The target is a methylated-DNA--[protein]-cysteine S-methyltransferase from Alphaproteobacteria, possibly just one domain of it: MNTIYNNTCIVKTKIGNFLIEIKNNKISKIFPTNTNETLPVKVAVFRLVKKEINFFLEGKITDFSFSTLLEGTNFQKKVWAIIKKIKYGKTSSYLDIANKINSSPRAVGRACSKNKCLFIVPCHRVIYSNGSIGEYVLGNNIKRYLLKMEKN

Our starting binder is a nanobody (VHH) of 122 residues: QVQLVESGGGLVQAGGSLRLSCAASGLTISSYTMGWFRQAPGKEREFVAAITRNGVTLYADSVKGRFTISRDNSKNTQYLQMNSLKPEDTAVYYCAAAKGFWGVRVGDYDYWGQGTQVTVSS

Predicted structure:
């Protein structure tokens, strides 16, 4: 039986500082913050999360080994569940996702903007049908970087 | 039924090397975080190394640079290469596997092997 773990910390990555929240042994947030790193030296789970995020940003890994707890409305969770299935190096359109759940591209886009668990829920992989990249929680320069990195 | 079976332990002089193997049956190691722990007489079982299902490794500070964890998915076996062994490395070494949440604590692992003795003489 695994030990139940609930904690938060702030980790420094190549592209900025992120709040990491764990609830019931699952990652519930990876979200940008301006607050300085608070990484506990002896809490291995946060060291591993930080290491995986940085390896992902360096193109060294294509997925994450940790489980997530996605908190949001039923609609948001439906959108995020579909987005989680988009494989590394692939994209889906707002329209395609909307059609799968009988919704609109605008509603899908709003759910993407509420994503609090970045990278693991890869909303950077959601683009317009015409190929334009759309908006991103971390800004369009980072979205372009992630899309280029995953193409290789 | 899950089984993890360690092998490769033995007696070695300080500065020497050993390679431990852990053959798994009843689970597919590529779907798990695989780990090594050790327990010296009279001490608590302590973390040595882990490799996540996506290949990310973590080492205890006391073994970093000397030990290397790896796996061969086609043989369903993980390995611990132990170089530059010290008398302080003397312990029973255990293979462990975790599905879901993982880390460096004994309680983070779901399945365990029987252990293999490593003795490092000075």
């Amino acid at each position: 039986m695994n030990t139940i773990y609930n904690n938060t910390c702030i980790v420094k990555t190549k592209i900025g500082n992120f709040l990491i929240e764990i609830k019931n042994n699952k990652i519930s947030k990876i979200f940008p913050t301006n607050t300085n790193e608070t990484l506990p030296v002896k809490v291995a789970v946060f060291r591993l999360v930080k290491k995986e995020i940085n390896f992902f940003l360096e193109g060294k890994i294509t997925d994450f080994s940790f489980s997530t707890l996605l908190e949001g409305t039923n609609f948001q969770k439906k959108v995020w569940a579909i987005i989680k299935k988009i494989k590394y190096g692939k994209t889906s359109s707002y329209l395609d996702i909307a059609n799968k759940i009988n919704s609109s591209p605008r509603a899908v886009g709003r759910a993407c903007s509420k994503n609090k668990c970045l990278f693991i829920v890869p909303c950077h992989r959601v683009i317009y049908s015409n190929g334009s990249i759309g908006e991103y929680v971390l800004g369009n320069n980072i979205k372009r970087y992630l899309l280029k990195m995953e193409k290789n | 039924q899950v089984q993890l079976v360690e092998s490769g332990g033995g007696l070695v002089q300080a500065g020497g090397s050993l390679r431990l193997s852990c053959a798994a049956s009843g689970l597919t190691i590529s779907s798990y975080t695989m780990g090594w722990f050790r327990q010296a007489p009279g001490k608590e079982r302590e973390f040595v190394a882990a490799i996540t299902r996506n290949g990310v490794t973590l080492y205890a500070d006391s073994v970093k640079g000397r030990f290397t964890i790896s796996r061969d998915n086609s043989k369903n076996t993980q390995y611990l290469q132990m170089n530059s062994l010290k008398p302080e490395d003397t312990a029973v070494y255990y293979c462990a596997a975790a599905k879901g949440f993982w880390g460096v604590r004994v309680g983070d692992y779901d399945y365990w092997g029987q252990g293999t003795q490593v003795t490092v003489s000075s």

The site we'll be looking at on the target includes a helical stretch from Ala44 to Phe55, a loop from Ile61 to Ser67, and nearby Asn25 and Lys26. Residues are numbered sequentially along each chain, so the nanobody's numbers follow no antibody scheme. Every structure and outcome you'll meet is computed, and none has been checked by experiment.

A script picks the edits and makes them on the best design so far, which I'll call the reference. We begin with a nanobody that cannot be placed reliably on the target.

## Step 1: CDR2 and CDR3 together

The predicted effect of T52L+K99Q+F101Y+W102I on binding is unfavorable. In CDR2, the binder trades a small hydroxyl-bearing residue for leucine. In CDR3, it gives up a positive charge and a tryptophan and adds a hydroxyl to a ring. Neither version settles on the target, so we have no contacts to explain the drop, and we keep the starting design.

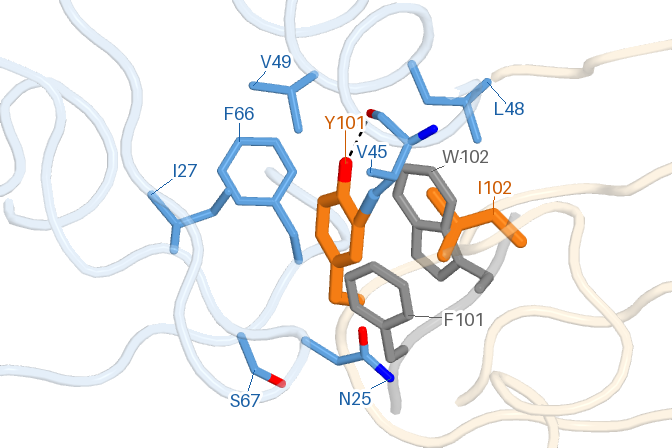
F101Y and W102I near target Val45, Leu48 and Phe66, with old side chains in gray, new ones in orange and target residues in blue. The close-ups each come from a single predicted structure, whose polar contacts are dashed; the text counts only contacts that most of the models share.

## Step 2: Tyrosine at 108

Here's my read of the prediction for D108Y: probably a loss in affinity. A small acid in the binder's CDR3 becomes a large aromatic. The binding mode is uncertain both before and after, so I can't give you a structural reason. The reference stays.

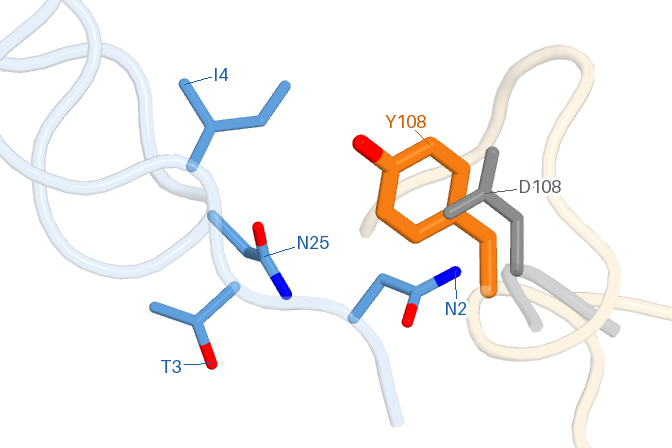
D108Y with target Asn2, Thr3, Ile4 and Asn25.

## Step 3: Alanine at 110

In silico, D110A improves affinity over the reference. We now have a pose we can read, yet the binder's new Ala110 makes no lasting contact with the target. Removing the charge may change how CDR3 arranges itself, but the contacts don't tell us. We carry D110A forward.

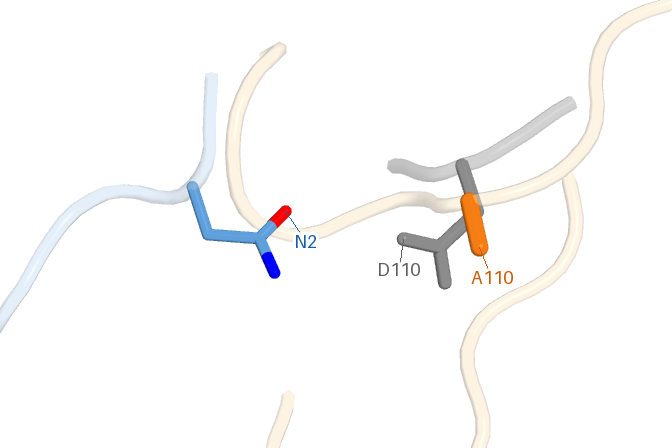
D110A with target Asn2.

## Step 4: Positions 56, 100, 102 and 108

Swapping in V56L+G100V+W102N+D108I is expected to leave us with a weaker binder. In the reference, the binder's Val56 rests against target Lys51, Glu52, Phe55 and Ile61, and its Gly100 grazes target Ser65 to Ser67. Its Trp102 leans on target Leu48 and Phe66 and hydrogen-bonds to Ser65, while its Asp108 has no regular partner.

After the edits, the pose is uncertain again. A polar asparagine seems a poor match for that hydrophobic patch, and valine restricts a backbone that glycine leaves flexible, but we can't separate the four edits. We keep none.

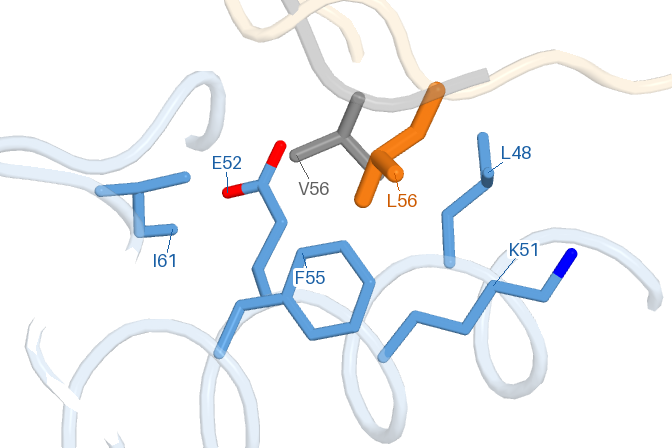
V56L with target Leu48, Lys51, Glu52, Phe55 and Ile61.

## Step 5: Positions 58, 59, 102 and 105

Our model estimates that L58A+Y59A+W102V+R105D boosts binding by a wide margin. Notice that all four side chains shrink. In CDR2, Leu58 only brushes target Arg47, whereas Ala58 sits against target Leu48. Tyr59 has no steady partner, whereas Ala59 hydrogen-bonds to target Arg47 through its backbone.

In CDR3, Val102 keeps the contact with target Phe66 but gives up the tryptophan's contacts with Leu48 and Ser65. Arg105 lies against target Tyr5, and the aspartate replacing it makes no lasting contact.

Now look at the unedited residues. The binder's framework Phe47 reaches target Ala44, and its Thr52 and Asn54 both gain hydrogen bonds to target Glu52. My inference is that less bulk lets the nanobody seat more closely against the helix, though this step can't credit any single edit. All four join the reference.

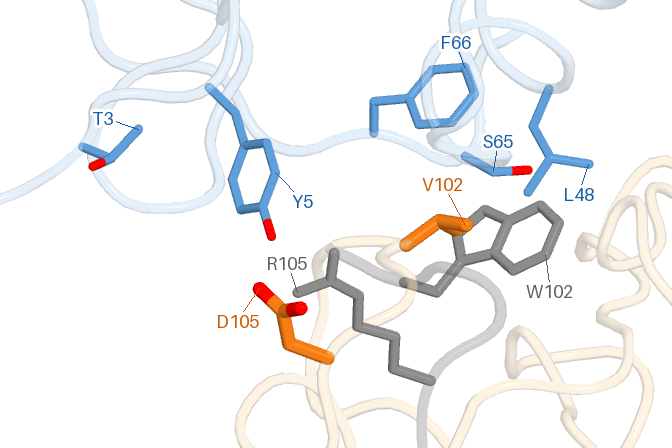
W102V and R105D with target Tyr5, Leu48, Ser65 and Phe66.

## Step 6: Leucine at 58

In the modelled complex, A58L binds far less favorably than the reference. This undoes just one of the previous edits. Leucine touches more of the target than alanine does, reaching Ala44 and Arg47 as well as Leu48. But the binder's Asn54 loses its hydrogen bonds to target Glu52 and Ser65, along with its packing against Glu52.

The larger side chain probably acts as a wedge, making local contacts while shifting the rest of CDR2. That suggests Ala58 accounts for at least part of the gain in step 5, and we keep it.

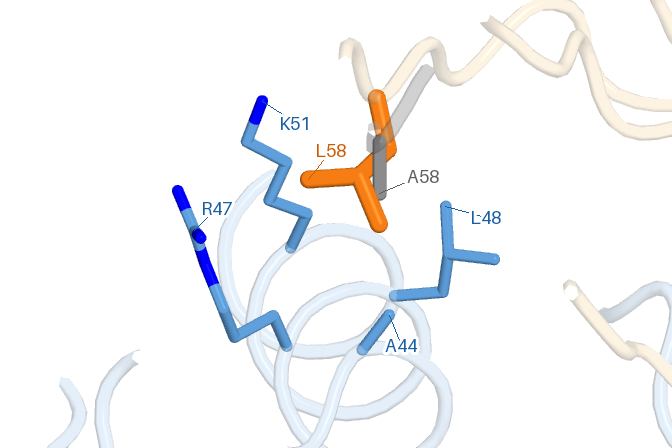
A58L with target Ala44, Arg47, Leu48 and Lys51.

## Step 7: Alanine at 108

For D108A, the predicted effect on binding is favorable. The binder's Asp108 hydrogen-bonds to target Asn25, and alanine simply rests against that residue. So why would giving up a hydrogen bond help? A carboxylate is costly to pull out of water, and one bond may not repay that cost. Tyrosine here fared worse on the starting design, so removing the charge may help only if the replacement is small. D108A goes into the reference.

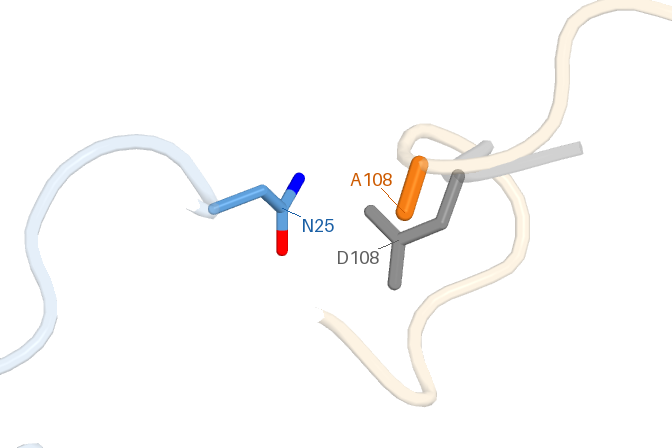
D108A with target Asn25.

## Step 8: Phenylalanine at 52

My reading of the prediction for T52F is a probable large loss in affinity. The binder's Thr52 nestles among target Leu48, Glu52 and Ser65 and hydrogen-bonds to that glutamate. With phenylalanine, the nanobody can no longer be placed reliably. The ring has no hydroxyl to offer and is probably too big for the space. Threonine stays.

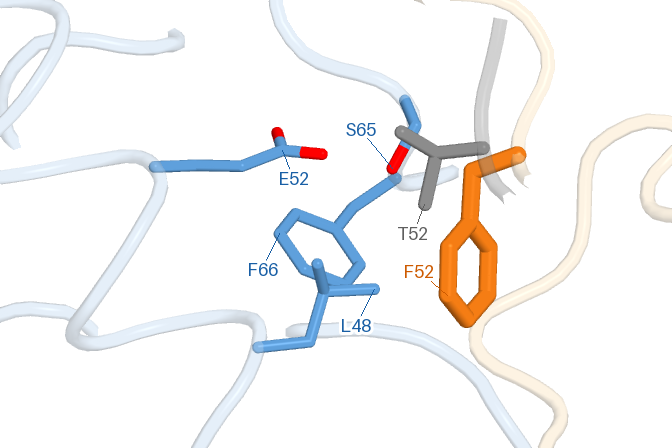
T52F with target Leu48, Glu52, Ser65 and Phe66.

## Step 9: Positions 56, 101, 103 and 105

With V56L+F101Y+G103D+D105Y, computed affinity declines sharply relative to the reference. The binder's Leu56 keeps valine's contacts with target Lys51, Glu52 and Phe55 but loses Leu48. In CDR3, Asp103 only skims target Asn25, much as glycine does.

The two tyrosines replace glancing contacts with firmer ones. Tyr101 lies against target Phe66 and Ser67 and makes a backbone-to-backbone hydrogen bond with Ser65, while Tyr105 meets target Ile4 and Asn25. Meanwhile, the binder's Arg53 stops packing against target Ser65. Perhaps the CDR3 contacts come at CDR2's expense, but the cause is unresolved. We drop all four edits.

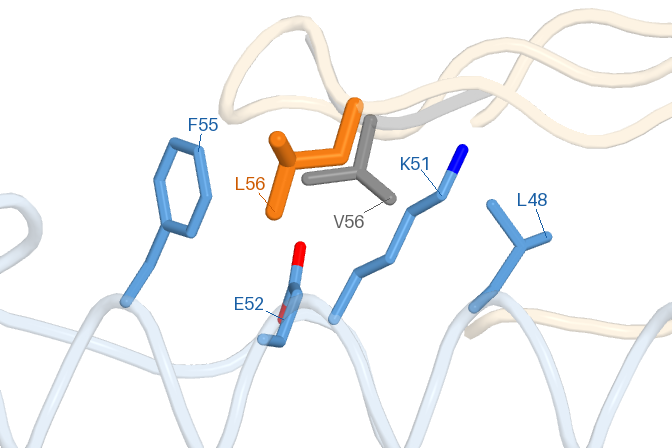
V56L with target Leu48, Lys51, Glu52 and Phe55.

## Step 10: All three CDRs

Introducing T33E+R53N+A59T+V102P is predicted to weaken the binder. Its Arg53 forms a salt bridge with target Asp63 and a hydrogen bond to the backbone of Phe64. The shorter, neutral asparagine loses both, though it stays against target Ser65 and hydrogen-bonds there. Glu33 loses threonine's light touch on that serine, Thr59 keeps the backbone bond to target Arg47, and Pro102 holds on to target Phe66 while exchanging Val45 for Leu48.

Elsewhere, the binder's Phe101 reaches target Tyr5, and its Lys64 moves away from the like charge of target Arg47. But its Val56 comes off target Leu48, and its Ala58 off Ala44. The lost salt bridge is a plausible culprit, although nothing isolates it. The reference stands.

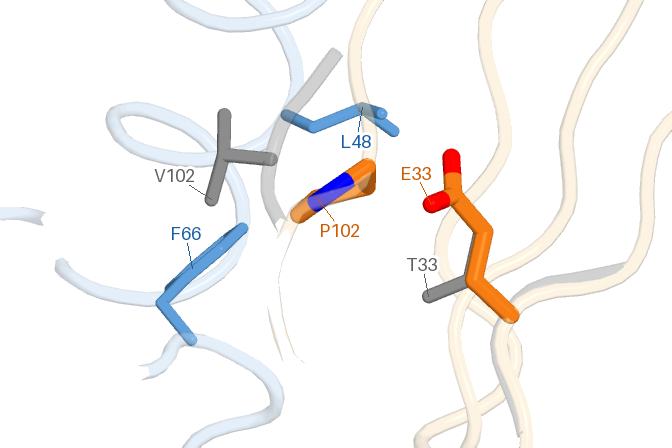
V102P and T33E with target Leu48 and Phe66, the old binder laid onto the new pose.

## Step 11: Serine at 33

Our model estimates that T33S leaves binding about the same. Both versions of this CDR1 residue only graze target Ser65, so threonine's extra methyl group apparently does little here. With nothing gained, we keep Thr33.

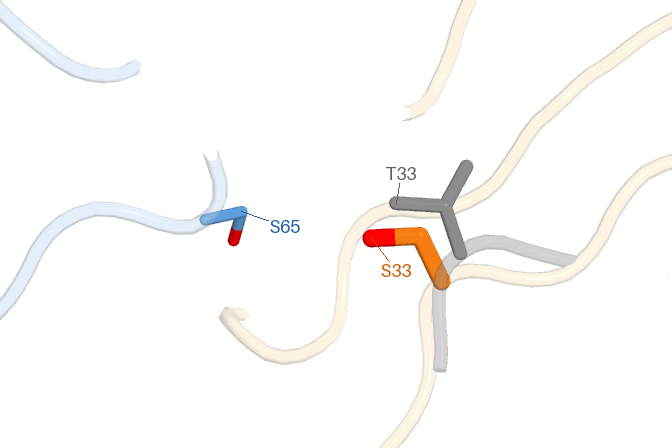
T33S with target Ser65.

## Step 12: Leucine at 52

Modelled with the target, T52L binds much less favorably than the reference. We saw this edit in company in step 1, and now we have it alone. Threonine's packing and its hydrogen bond to target Glu52 give way to an uncertain pose. Like phenylalanine, leucine is larger and has no hydroxyl, and either difference could matter. We set it aside.

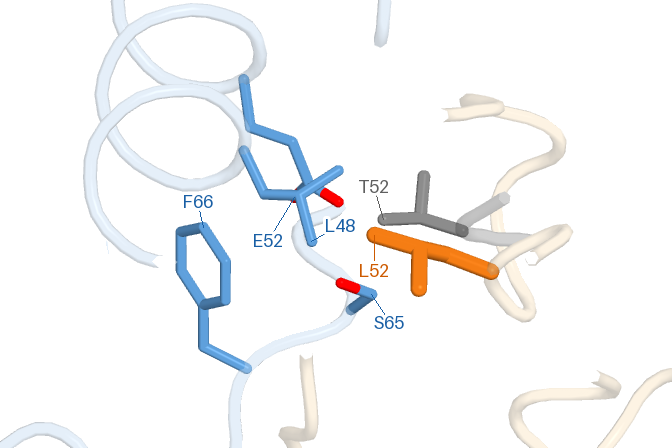
T52L with target Leu48, Glu52, Ser65 and Phe66.

## Step 13: Asparagine at 52

The computed effect of T52N on binding is strongly unfavorable. The binder's new asparagine keeps a hydrogen bond to target Glu52 and even adds one to Ser65, but it no longer packs against Leu48 or Glu52. The losses spread: the binder's Asn54 loses its bond to target Ser65, Ala58 leaves target Ala44, and Ala108 leaves target Asn25. Hydrogen bonding alone seems insufficient here, and shape probably matters too. We stay with threonine.

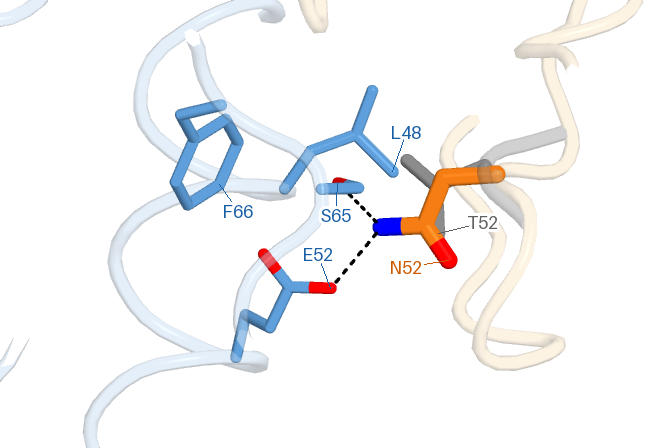
T52N with target Leu48, Glu52, Ser65 and Phe66.

## Step 14: Positions 57, 58, 59 and 103

I read the prediction for T57S+A58M+A59D+G103N as a probable steep loss in affinity. The binder's Ser57 preserves the backbone hydrogen bond to target Lys51, and Asn103 turns a light touch on target Asn25 into a hydrogen bond. Met58 adds target Arg47 to alanine's contacts with Ala44 and Leu48. You might expect Asp59 to pair with that arginine, but it makes no steady contact, and the backbone bond is gone.

The binder's Thr52 also stops packing on target Ser65, Asn54 loses its bond to that serine, and Val56 leaves target Leu48. This resembles step 6, so I suspect bulk at 58, though the other edits may contribute. None is kept.

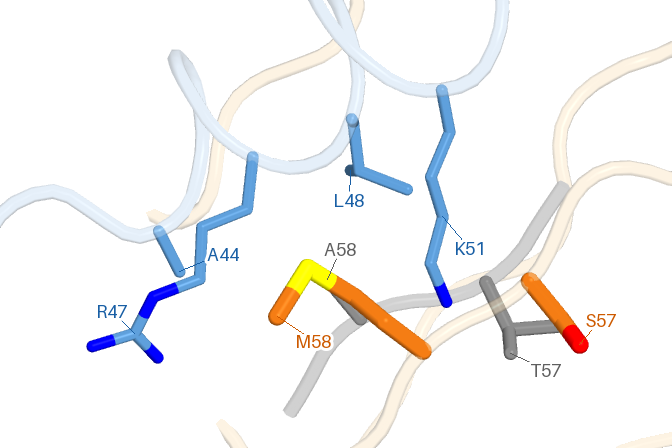
A58M and T57S with target Ala44, Arg47, Leu48 and Lys51.

## Step 15: Serine at 52

In silico, T52S lowers affinity relative to the reference. Serine keeps the hydrogen bond to target Glu52 but loses threonine's packing against Leu48, Glu52 and Ser65. The only chemical difference is a methyl group, which appears to fill useful space here, unlike at position 33. The drop is milder than with phenylalanine, leucine or asparagine, but Thr52 stays.

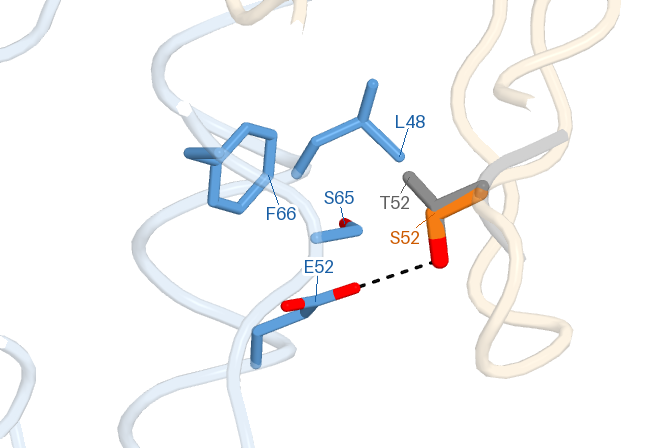
T52S with target Leu48, Glu52, Ser65 and Phe66.

## Step 16: Serine at 100

Swapping in G100S is expected to give a roughly equally good binder. The binder's Gly100 uses its backbone to hydrogen-bond with target Ser67, including a backbone-to-backbone bond. Serine loses those bonds and rests against Ser67 instead, while the neighboring Phe101 gains a backbone-to-backbone bond with target Ser65. The changes seem to cancel, and we keep glycine.

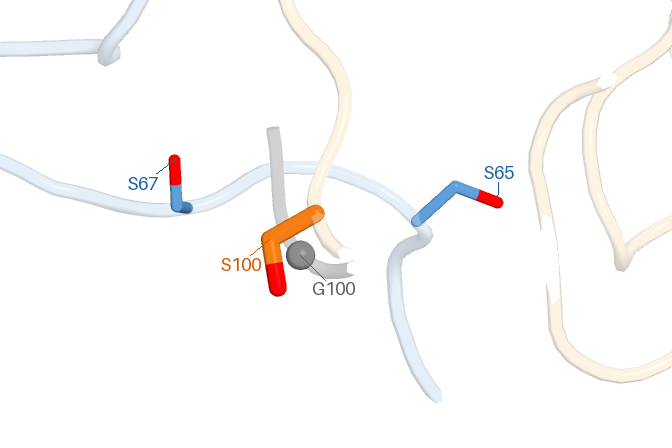
G100S with target Ser65 and Ser67.

## What this target wants

The best design overall is the reference from step 7, carrying L58A+Y59A+W102V+R105D+D108A+D110A. It has a confidently modelled interface and is predicted to bind far better than the start.

Here is its sequence: QVQLVESGGGLVQAGGSLRLSCAASGLTISSYTMGWFRQAPGKEREFVAAITRNGVTAAADSVKGRFTISRDNSKNTQYLQMNSLKPEDTAVYYCAAAKGFVGVDVGAYAYWGQGTQVTVSS

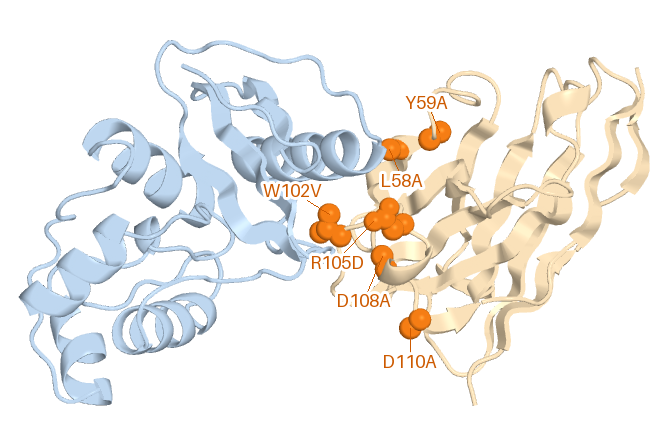
The whole final complex, with the target in pale blue, the binder in pale orange and the side chains that differ from the start as orange spheres.

The predictions favor a closely seated CDR2. The clearest preferences are threonine at binder position 52, which both hydrogen-bonds to target Glu52 and packs against Leu48, and a small alanine at 58, against target Ala44 and Leu48.

Around them, the modelled interface uses a long, positive Arg53 to reach target Asp63 and a polar Asn54 to bond with target Glu52, Ser65 and the Asp63 backbone. A compact, hydrophobic Val56 lies on the helix, and the backbones of binder residues 57 and 59 bond to target Lys51 and Arg47. From the framework, Phe47 meets target Ala44 and Asp61 forms a salt bridge with target Arg47. None of these is tested by a single edit, so treat them as features to preserve, with less certainty.

In CDR3, the favored design sets Val102 against target Val45 and Phe66, and Val104 against Val45. Its Gly100 bonds to target Ser67, though serine does about as well, and alanine is preferred to aspartate at both 108 and 110.

The predictions argue against bulk at 58 and against every replacement tried at 52. They also warn against judging an edit by its own new contacts, because several variants here gain locally, loosen CDR2 elsewhere and fare worse overall.